# Fitting a minibinder to YusO, swap by swap

The binder covers a mostly helical surface of YusO, a putative HTH-type transcriptional regulator from Clostridium. Nonpolar side chains, including a tryptophan and a methionine, form the middle of this patch, with acidic residues on either side. The structures and binding outcomes described here are all computed predictions, with no measurements behind them.

Target sequence: MESKVKCEPCDKFITYWLRVIYRNMTNLHNSKLAKYGLTTSQVGVLVHLWIEDGLTQKEIAEELQLRPASITGLVNTLVSKGWIDRREDTKDARINRIYLTEEGKNIRIKCMSANDEIEEILSNGFSKEEKELMLCWLKKLNKNLL

Starting binder: MSRAERRLRRELYRAAKRLLRKAAERYGMPVSEEEIEELARRIAREAAGKGPRAYPILVQYLYYFLSLAARLQRRR

Predicted complex (target, then binder):
Amino acid sequence: MESKVKCEPCDKFITYWLRVIYRNMTNLHNSKLAKYGLTTSQVGVLVHLWIEDGLTQKEIAEELQLRPASITGLVNTLVSKGWIDRREDTKDARINRIYLTEEGKNIRIKCMSANDEIEEILSNGFSKEEKELMLCWLKKLNKNLL
Amino acid sequence: MSRAERRLRRELYRAAKRLLRKAAERYGMPVSEEEIEELARRIAREAAGKGPRAYPILVQYLYYFLSLAARLQRRR
Repeated sequence: MESKVKCEPCDKFITYWLRVIYRNMTNLHNSKLAKYGLTTSQVGVLVHLWIEDGLTQKEIAEELQLRPASITGLVNTLVSKGWIDRREDTKDARINRIYLTEEGKNIRIKCMSANDEIEEILSNGFSKEEKELMLCWLKKLNKNLL
Repeated sequence: MSRAERRLRRELYRAAKRLLRKAAERYGMPVSEEEIEELARRIAREAAGKGPRAYPILVQYLYYFLSLAARLQRRR
């Protein structure tokens, strides 16, 4: 099986370019996040805390549909990175809640900056008017698929 | 659509709507309740078709929504 075969006439098709762009954009985004050592499961935990801080481990596991053993390992890793802390609930000391540290809040900002960087890279070489027209065309393509 | 997929779709819709509302409130997003409900329905429809991989899809949409929030806050 050949590891690499180029389809020379494929560049005439919208579908070809959409697939290539999506793959390249996804790879670039993942490369930017990899600098922080983030796994998909770790991102899932952080996303929920960025939305709603102070969840219990059980609540996070339920949101992610993960078993208790799986969430324990994820939480321990994020604590060791300094991004989250466990704290006892103020009303029930038997309950531990998970909070973002300042570093855990900062990693959100870094992750979101990666998205802006990709938008800037995609937009390079286009005027404001060209970008607006391209967005119109992309919306039309999407509507045709609905 | 199977009974299991329909149940998952309802669960995903409720989760997505709740989390989008909380994110919008926390980060001051200028989105209407109608827009939140439409996005939640789209997420649920797309993710429910993925079976066991549905919740990673939900996470991806939440991540994108938070990215939009961060972009809007920087412009202010």

The 76-residue binder meets the target through its first and third helices. Each variant is made from, and compared with, the best design so far, called the parent. Every swap is in the binder.

## Tyr63→Glu

Binder Tyr63, on helix 3, lies against target Val43, Val47, Trp50, Cys111 and Met112, and hydrogen-bonds to His29 and the Cys111 backbone. With glutamate, the design is predicted to bind far worse. The model cannot place it reliably, probably because a charge replaces a broad ring in a largely nonpolar pocket.

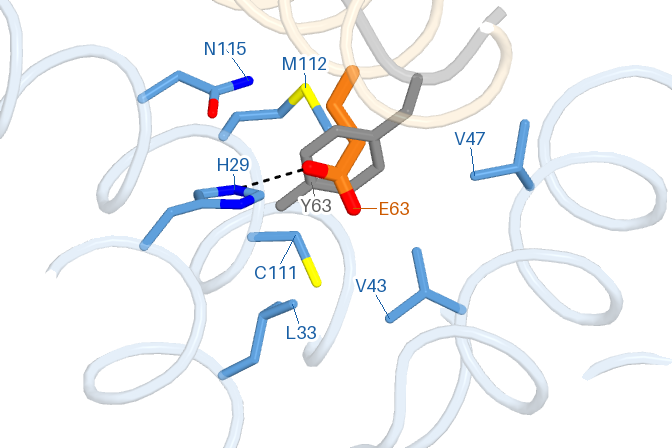
Tyr63→Glu near target His29, Val43, Val47 and Met112, with the old side chain gray, the new one orange and target residues blue. In every panel, a dashed line is a polar contact in that particular model; the text follows the consensus of the predictions, so the two can differ.

## Leu66→Arg

One turn along, binder Leu66 rests on target Trp50 and Ile51. The arginine variant is much less likely to bind, by the model. No dependable pose emerges, and these greasy neighbors presumably offer little to compensate a buried charge.

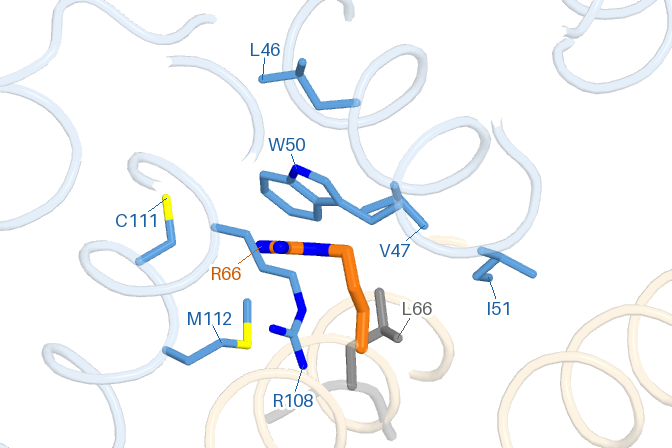
Leu66→Arg, overlaid on the parent's pose, near target Val47, Trp50 and Ile51.

## Tyr55→Leu

Binder Tyr55, early in helix 3, touches target Gln65. Leucine proves far inferior by the score. It meets target Leu64 instead, while binder Tyr63 picks up target Asn115. These modest shifts do not explain so large a drop.

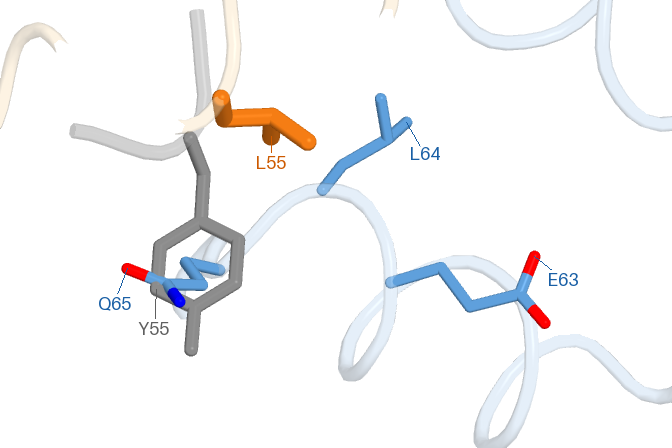
Tyr55→Leu beside target Glu63, Leu64 and Gln65.

## Arg26→Tyr/Tyr27→Trp/Leu66→Phe

Binder Arg26 touches target Ile51, Tyr27 lies against Trp50 and Arg108 while hydrogen-bonding to the Trp50 backbone, and Leu66 covers Trp50 and Ile51. Together, the swaps are predicted to weaken binding greatly. The pose becomes uncertain. Three new aromatic side chains may crowd this spot, but none can be blamed individually.

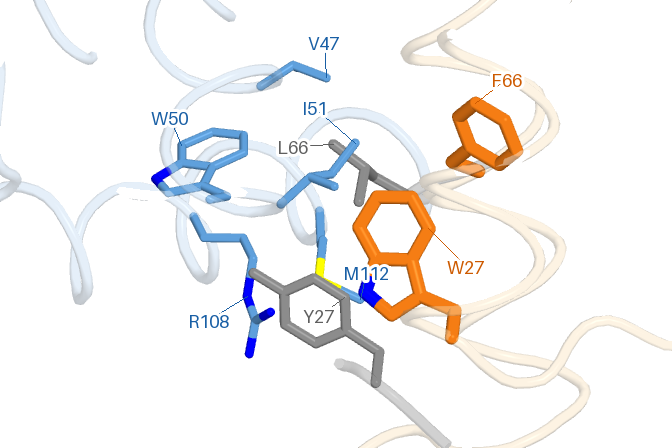
Leu66→Phe and Tyr27→Trp around target Trp50, Ile51 and Arg108.

## Ala70→Tyr

Binder Ala70, on helix 3, reaches only target Met112. With tyrosine, the design is more likely to bind, by the model, and becomes the parent. The ring spans target Met112, Ser113 and Asp116, plausibly covering surface that a methyl group leaves exposed. Elsewhere, binder Tyr63 gains target Asn115, and binder Arg18 loses its salt bridge to target Glu52.

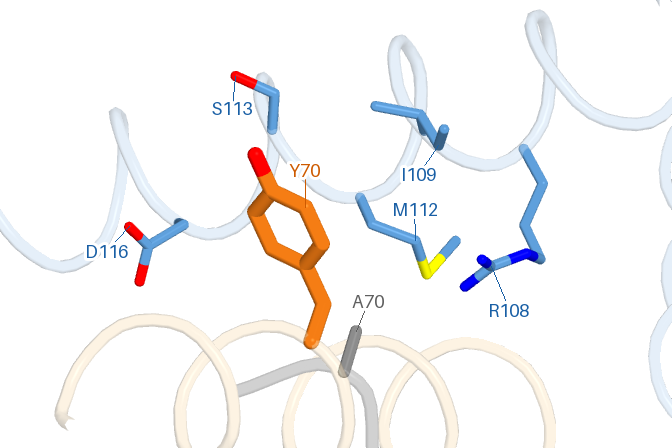
Ala70→Tyr against target Met112, Ser113 and Asp116.

## Arg18→His/Lys22→His/Tyr64→Phe

On helix 1, binder Arg18 and Lys22 form salt bridges with target Glu63 and Glu52, respectively. Binder Tyr64, on helix 3, only grazes target Asn115. This combination is far inferior by the score, and no convincing pose is found. Histidine is shorter and mostly neutral, so lost charge pairing is a reasonable suspect, though the swaps are not tested separately.

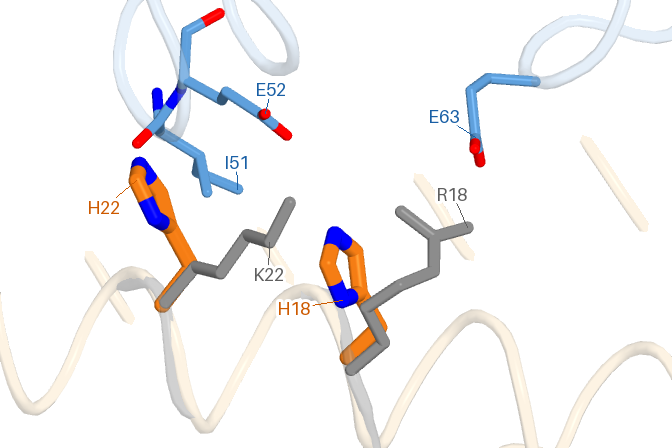
Lys22→His and Arg18→His, overlaid on the parent's pose, near target Ile51, Glu52 and Glu63.

## Leu62→Val

Binder Leu62 bridges target Val47 and Ile51 from helix 3. Valine makes the design much less likely to bind, by the model. It reaches only Val47, and binder Lys22, Tyr27 and Val59 each lose a packing contact, although Lys22 gains target Ile51. Removing one carbon here seems to unsettle the surrounding fit.

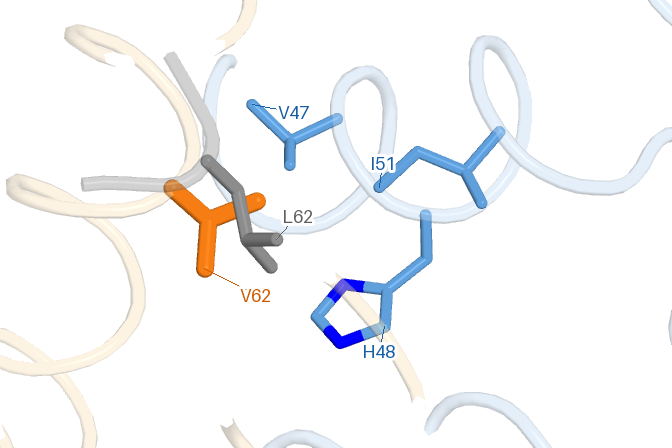
Leu62→Val beside target Val47, His48 and Ile51.

## Arg71→Lys

Binder Arg71 forms salt bridges with target Asp116 and Glu119, but also sits near the positive target Lys131. The lysine variant is predicted to bind about as well, and the parent stays. Lysine just brushes Asp116, while binder Arg18 regains target Glu52. Either the lost bridges are worth little, or that gain and less repulsion offset them.

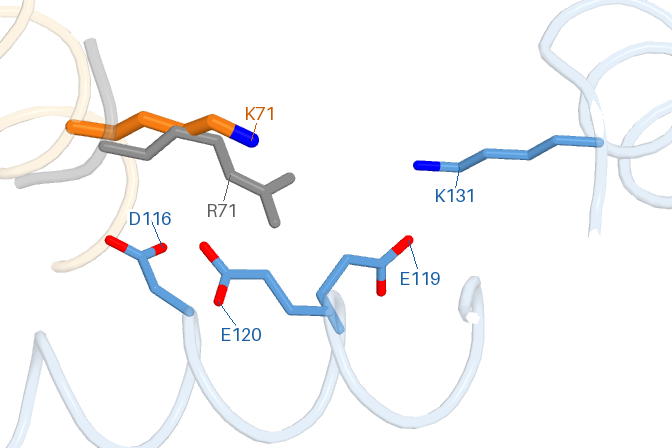
Arg71→Lys near target Asp116, Glu119 and Lys131.

## Leu19→Thr

From helix 1, binder Leu19 contacts target His48 and Ile51. The threonine variant is inferior by the score. It keeps only Ile51, while binder Tyr63 loses target Val47 and Trp50, and binder Ser67 loses target Asn115. A shorter, more polar side chain may support the neighboring helix less well.

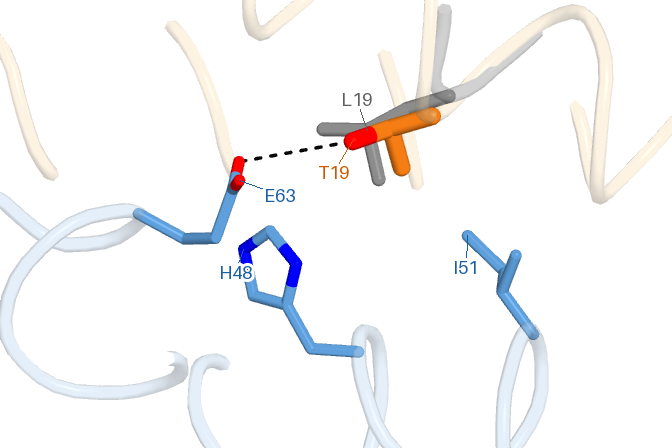
Leu19→Thr next to target His48, Ile51 and Glu63.

## Arg18→Asn/Tyr63→Phe/Arg71→His

Binder Arg18 pairs with target Glu63, binder Tyr63 fills the central pocket, and binder Arg71 pairs with target Asp116 and Glu119. Predicted binding is far worse after these swaps. Asn18 finds no stable partner, and His71 hardly reaches Asp116. Phe63 retains most of the packing but loses Trp50 and, lacking a hydroxyl, both hydrogen bonds. Since lysine at 71 gives up the same bridges harmlessly, suspicion leans toward the other two swaps, without proof.

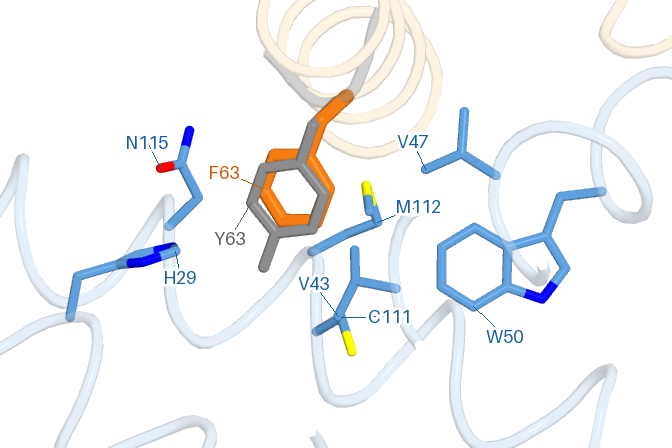
Tyr63→Phe among target His29, Val47, Trp50, Cys111 and Met112.

## Val59→Pro

Binder Val59 sits against target Gly44. With proline, the design is less likely to bind, by the model. The Gly44 contact survives and binder Arg18 regains target Glu52, but binder Leu19 loses target Ile51. Proline cannot donate a backbone hydrogen bond, so it may distort helix 3.

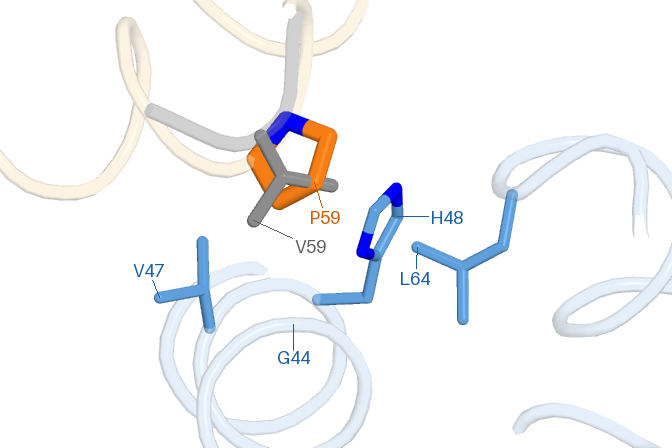
Val59→Pro facing target Gly44, Val47 and His48.

## Tyr27→Ala

Binder Tyr27, late in helix 1, contacts target Trp50 and Arg108 and hydrogen-bonds to the Trp50 backbone. Alanine is far inferior by the score. The model settles on no trustworthy pose, likely because both the ring's packing and its hydrogen bond are gone.

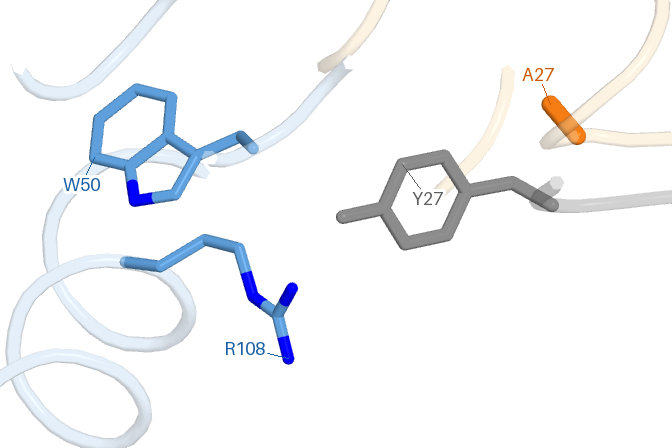
Tyr27→Ala beside target Trp50 and Arg108.

## Tyr27→Ile

The same binder tyrosine, lying against target Trp50 and Arg108, now becomes isoleucine. This variant too is predicted to bind far worse and cannot be placed with confidence. Nonpolar bulk alone appears insufficient, suggesting that tyrosine's flat shape, its hydroxyl or both matter.

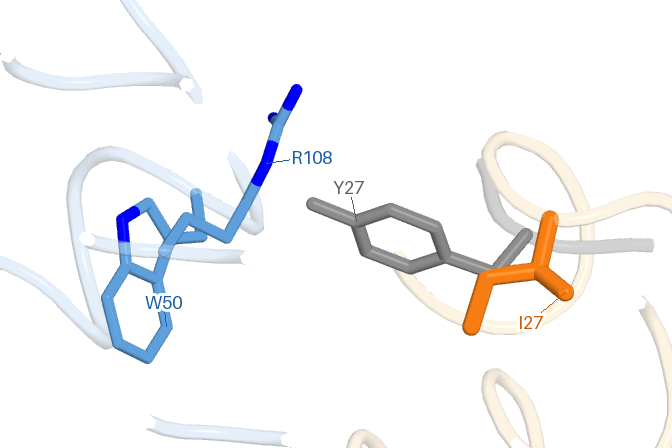
Tyr27→Ile beside target Trp50 and Arg108.

## Ser67→Val

Binder Ser67, on helix 3, touches and hydrogen-bonds to target Asn115. Valine leaves the design about equally likely to bind, by the model, and is not kept. It contacts target Met112 and Asn115, while binder Tyr63 takes up a hydrogen bond to Asn115. Binder Tyr63 and Arg71 lose packing on target Trp50 and Glu119, respectively, so gains and losses may cancel.

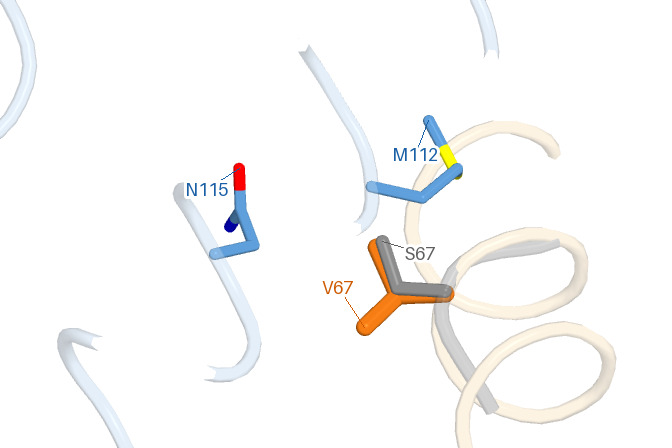
Ser67→Val near target Met112 and Asn115.

## Arg26→His

In this parent, binder Arg26 lies on target Ile51 and hydrogen-bonds to the backbone of target Trp50. Histidine is predicted to bind worse. It only skims both residues, probably for lack of reach. Binder Tyr27 gains a hydrogen bond to target Arg108, but binder Leu66 and Ser67 lose packing on target Met112 and Asn115.

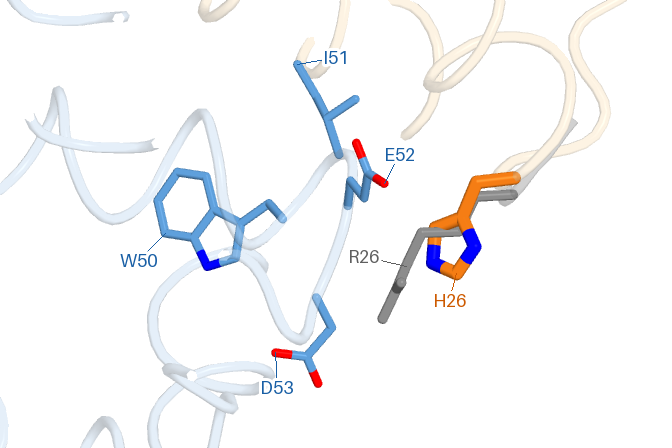
Arg26→His near target Trp50, Ile51 and Glu52.

## Ser67→Trp

Binder Ser67, whose only partner is target Asn115, now becomes tryptophan. The variant is superior by the score and becomes the parent. The indole spreads over target Met112, Asn115 and Glu119 and hydrogen-bonds to Asp116. Binder Leu66 gains target Val47, while binder Leu19, Tyr63 and Arg71 each shed a contact. A large ring with a hydrogen-bond donor seems to suit this partly polar surface, where valine brings no net gain.

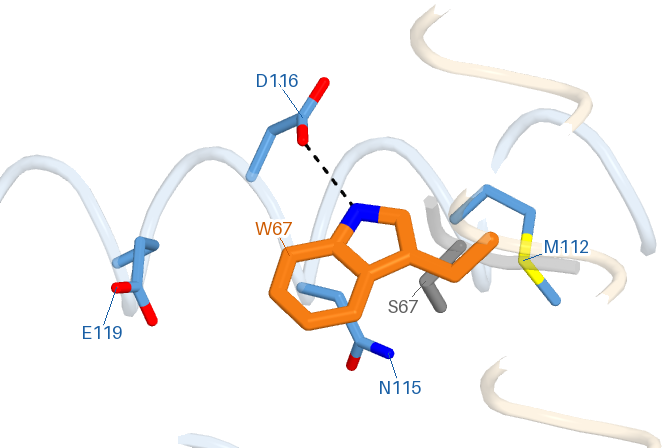
Ser67→Trp against target Met112, Asn115, Asp116 and Glu119.

## Ala15→Gln/Glu33→Asp/Tyr55→Ala

Binder Ala15, on helix 1, and Glu33, on helix 2, have no lasting target contacts, while binder Tyr55 touches target Gln65. The combination is predicted to bind better and is kept. Binder Gln15 hydrogen-bonds to both the side chain and backbone of target Glu63, and binder Ala55 fits against target Leu64 and Gln65. Binder Asp33 still has no steady partner, and Leu66 loses target Val47. The new hydrogen bonds or a closer fit at 55 could explain the gain, but no variant separates them.

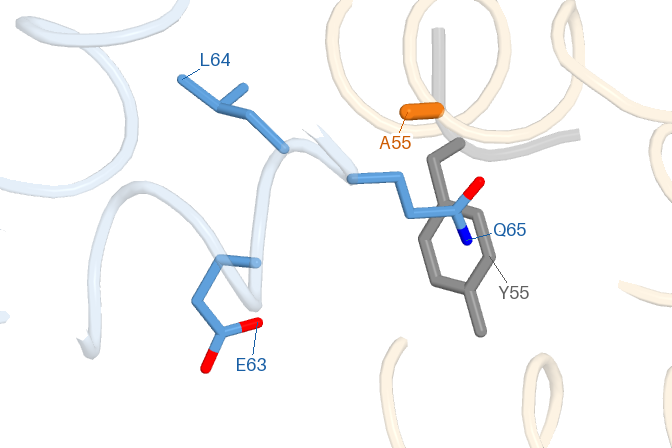
Tyr55→Ala beside target Glu63, Leu64 and Gln65.

## The resulting design

The best design carries Ala15→Gln/Glu33→Asp/Tyr55→Ala/Ser67→Trp/Ala70→Tyr. It is predicted to bind far better than the starting binder, and its interface is modelled with confidence.

Final binder: MSRAERRLRRELYRQAKRLLRKAAERYGMPVSDEEIEELARRIAREAAGKGPRAAPILVQYLYYFLWLAYRLQRRR

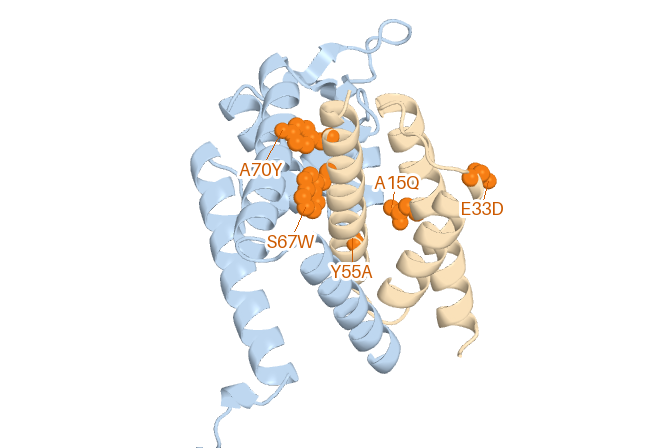
The final complex, with the target pale blue, the binder pale orange and side chains that differ from the start as orange spheres.

## What YusO wants from a binder

The predictions favor a closely fitted nonpolar center. Binder Leu62 and Leu66 cover target Val47, Trp50 and Ile51, while binder Tyr63 fills the adjoining pocket and hydrogen-bonds to the target's Cys111 backbone. Binder Tyr27 and Arg26 reach the backbone of target Trp50, and leucine at binder position 19 is preferred to threonine.

Around target Met112, the model favors large aromatics with polar groups, namely binder Trp67 and Tyr70. The acidic edges appear to suit binder Arg18, Lys22, Arg71 and Arg74, although lysine does as well at 71. Binder Gln15 and Ala55 are supported only as part of a combination.

The predictions argue against charge at binder positions 63 and 66, shorter side chains at 19, 26, 27 and 62, proline at 59 and leucine at 55. Added bulk is no general remedy: it helps at 67 and 70, but new aromatics at 26, 27 and 66 together are predicted to bind far worse.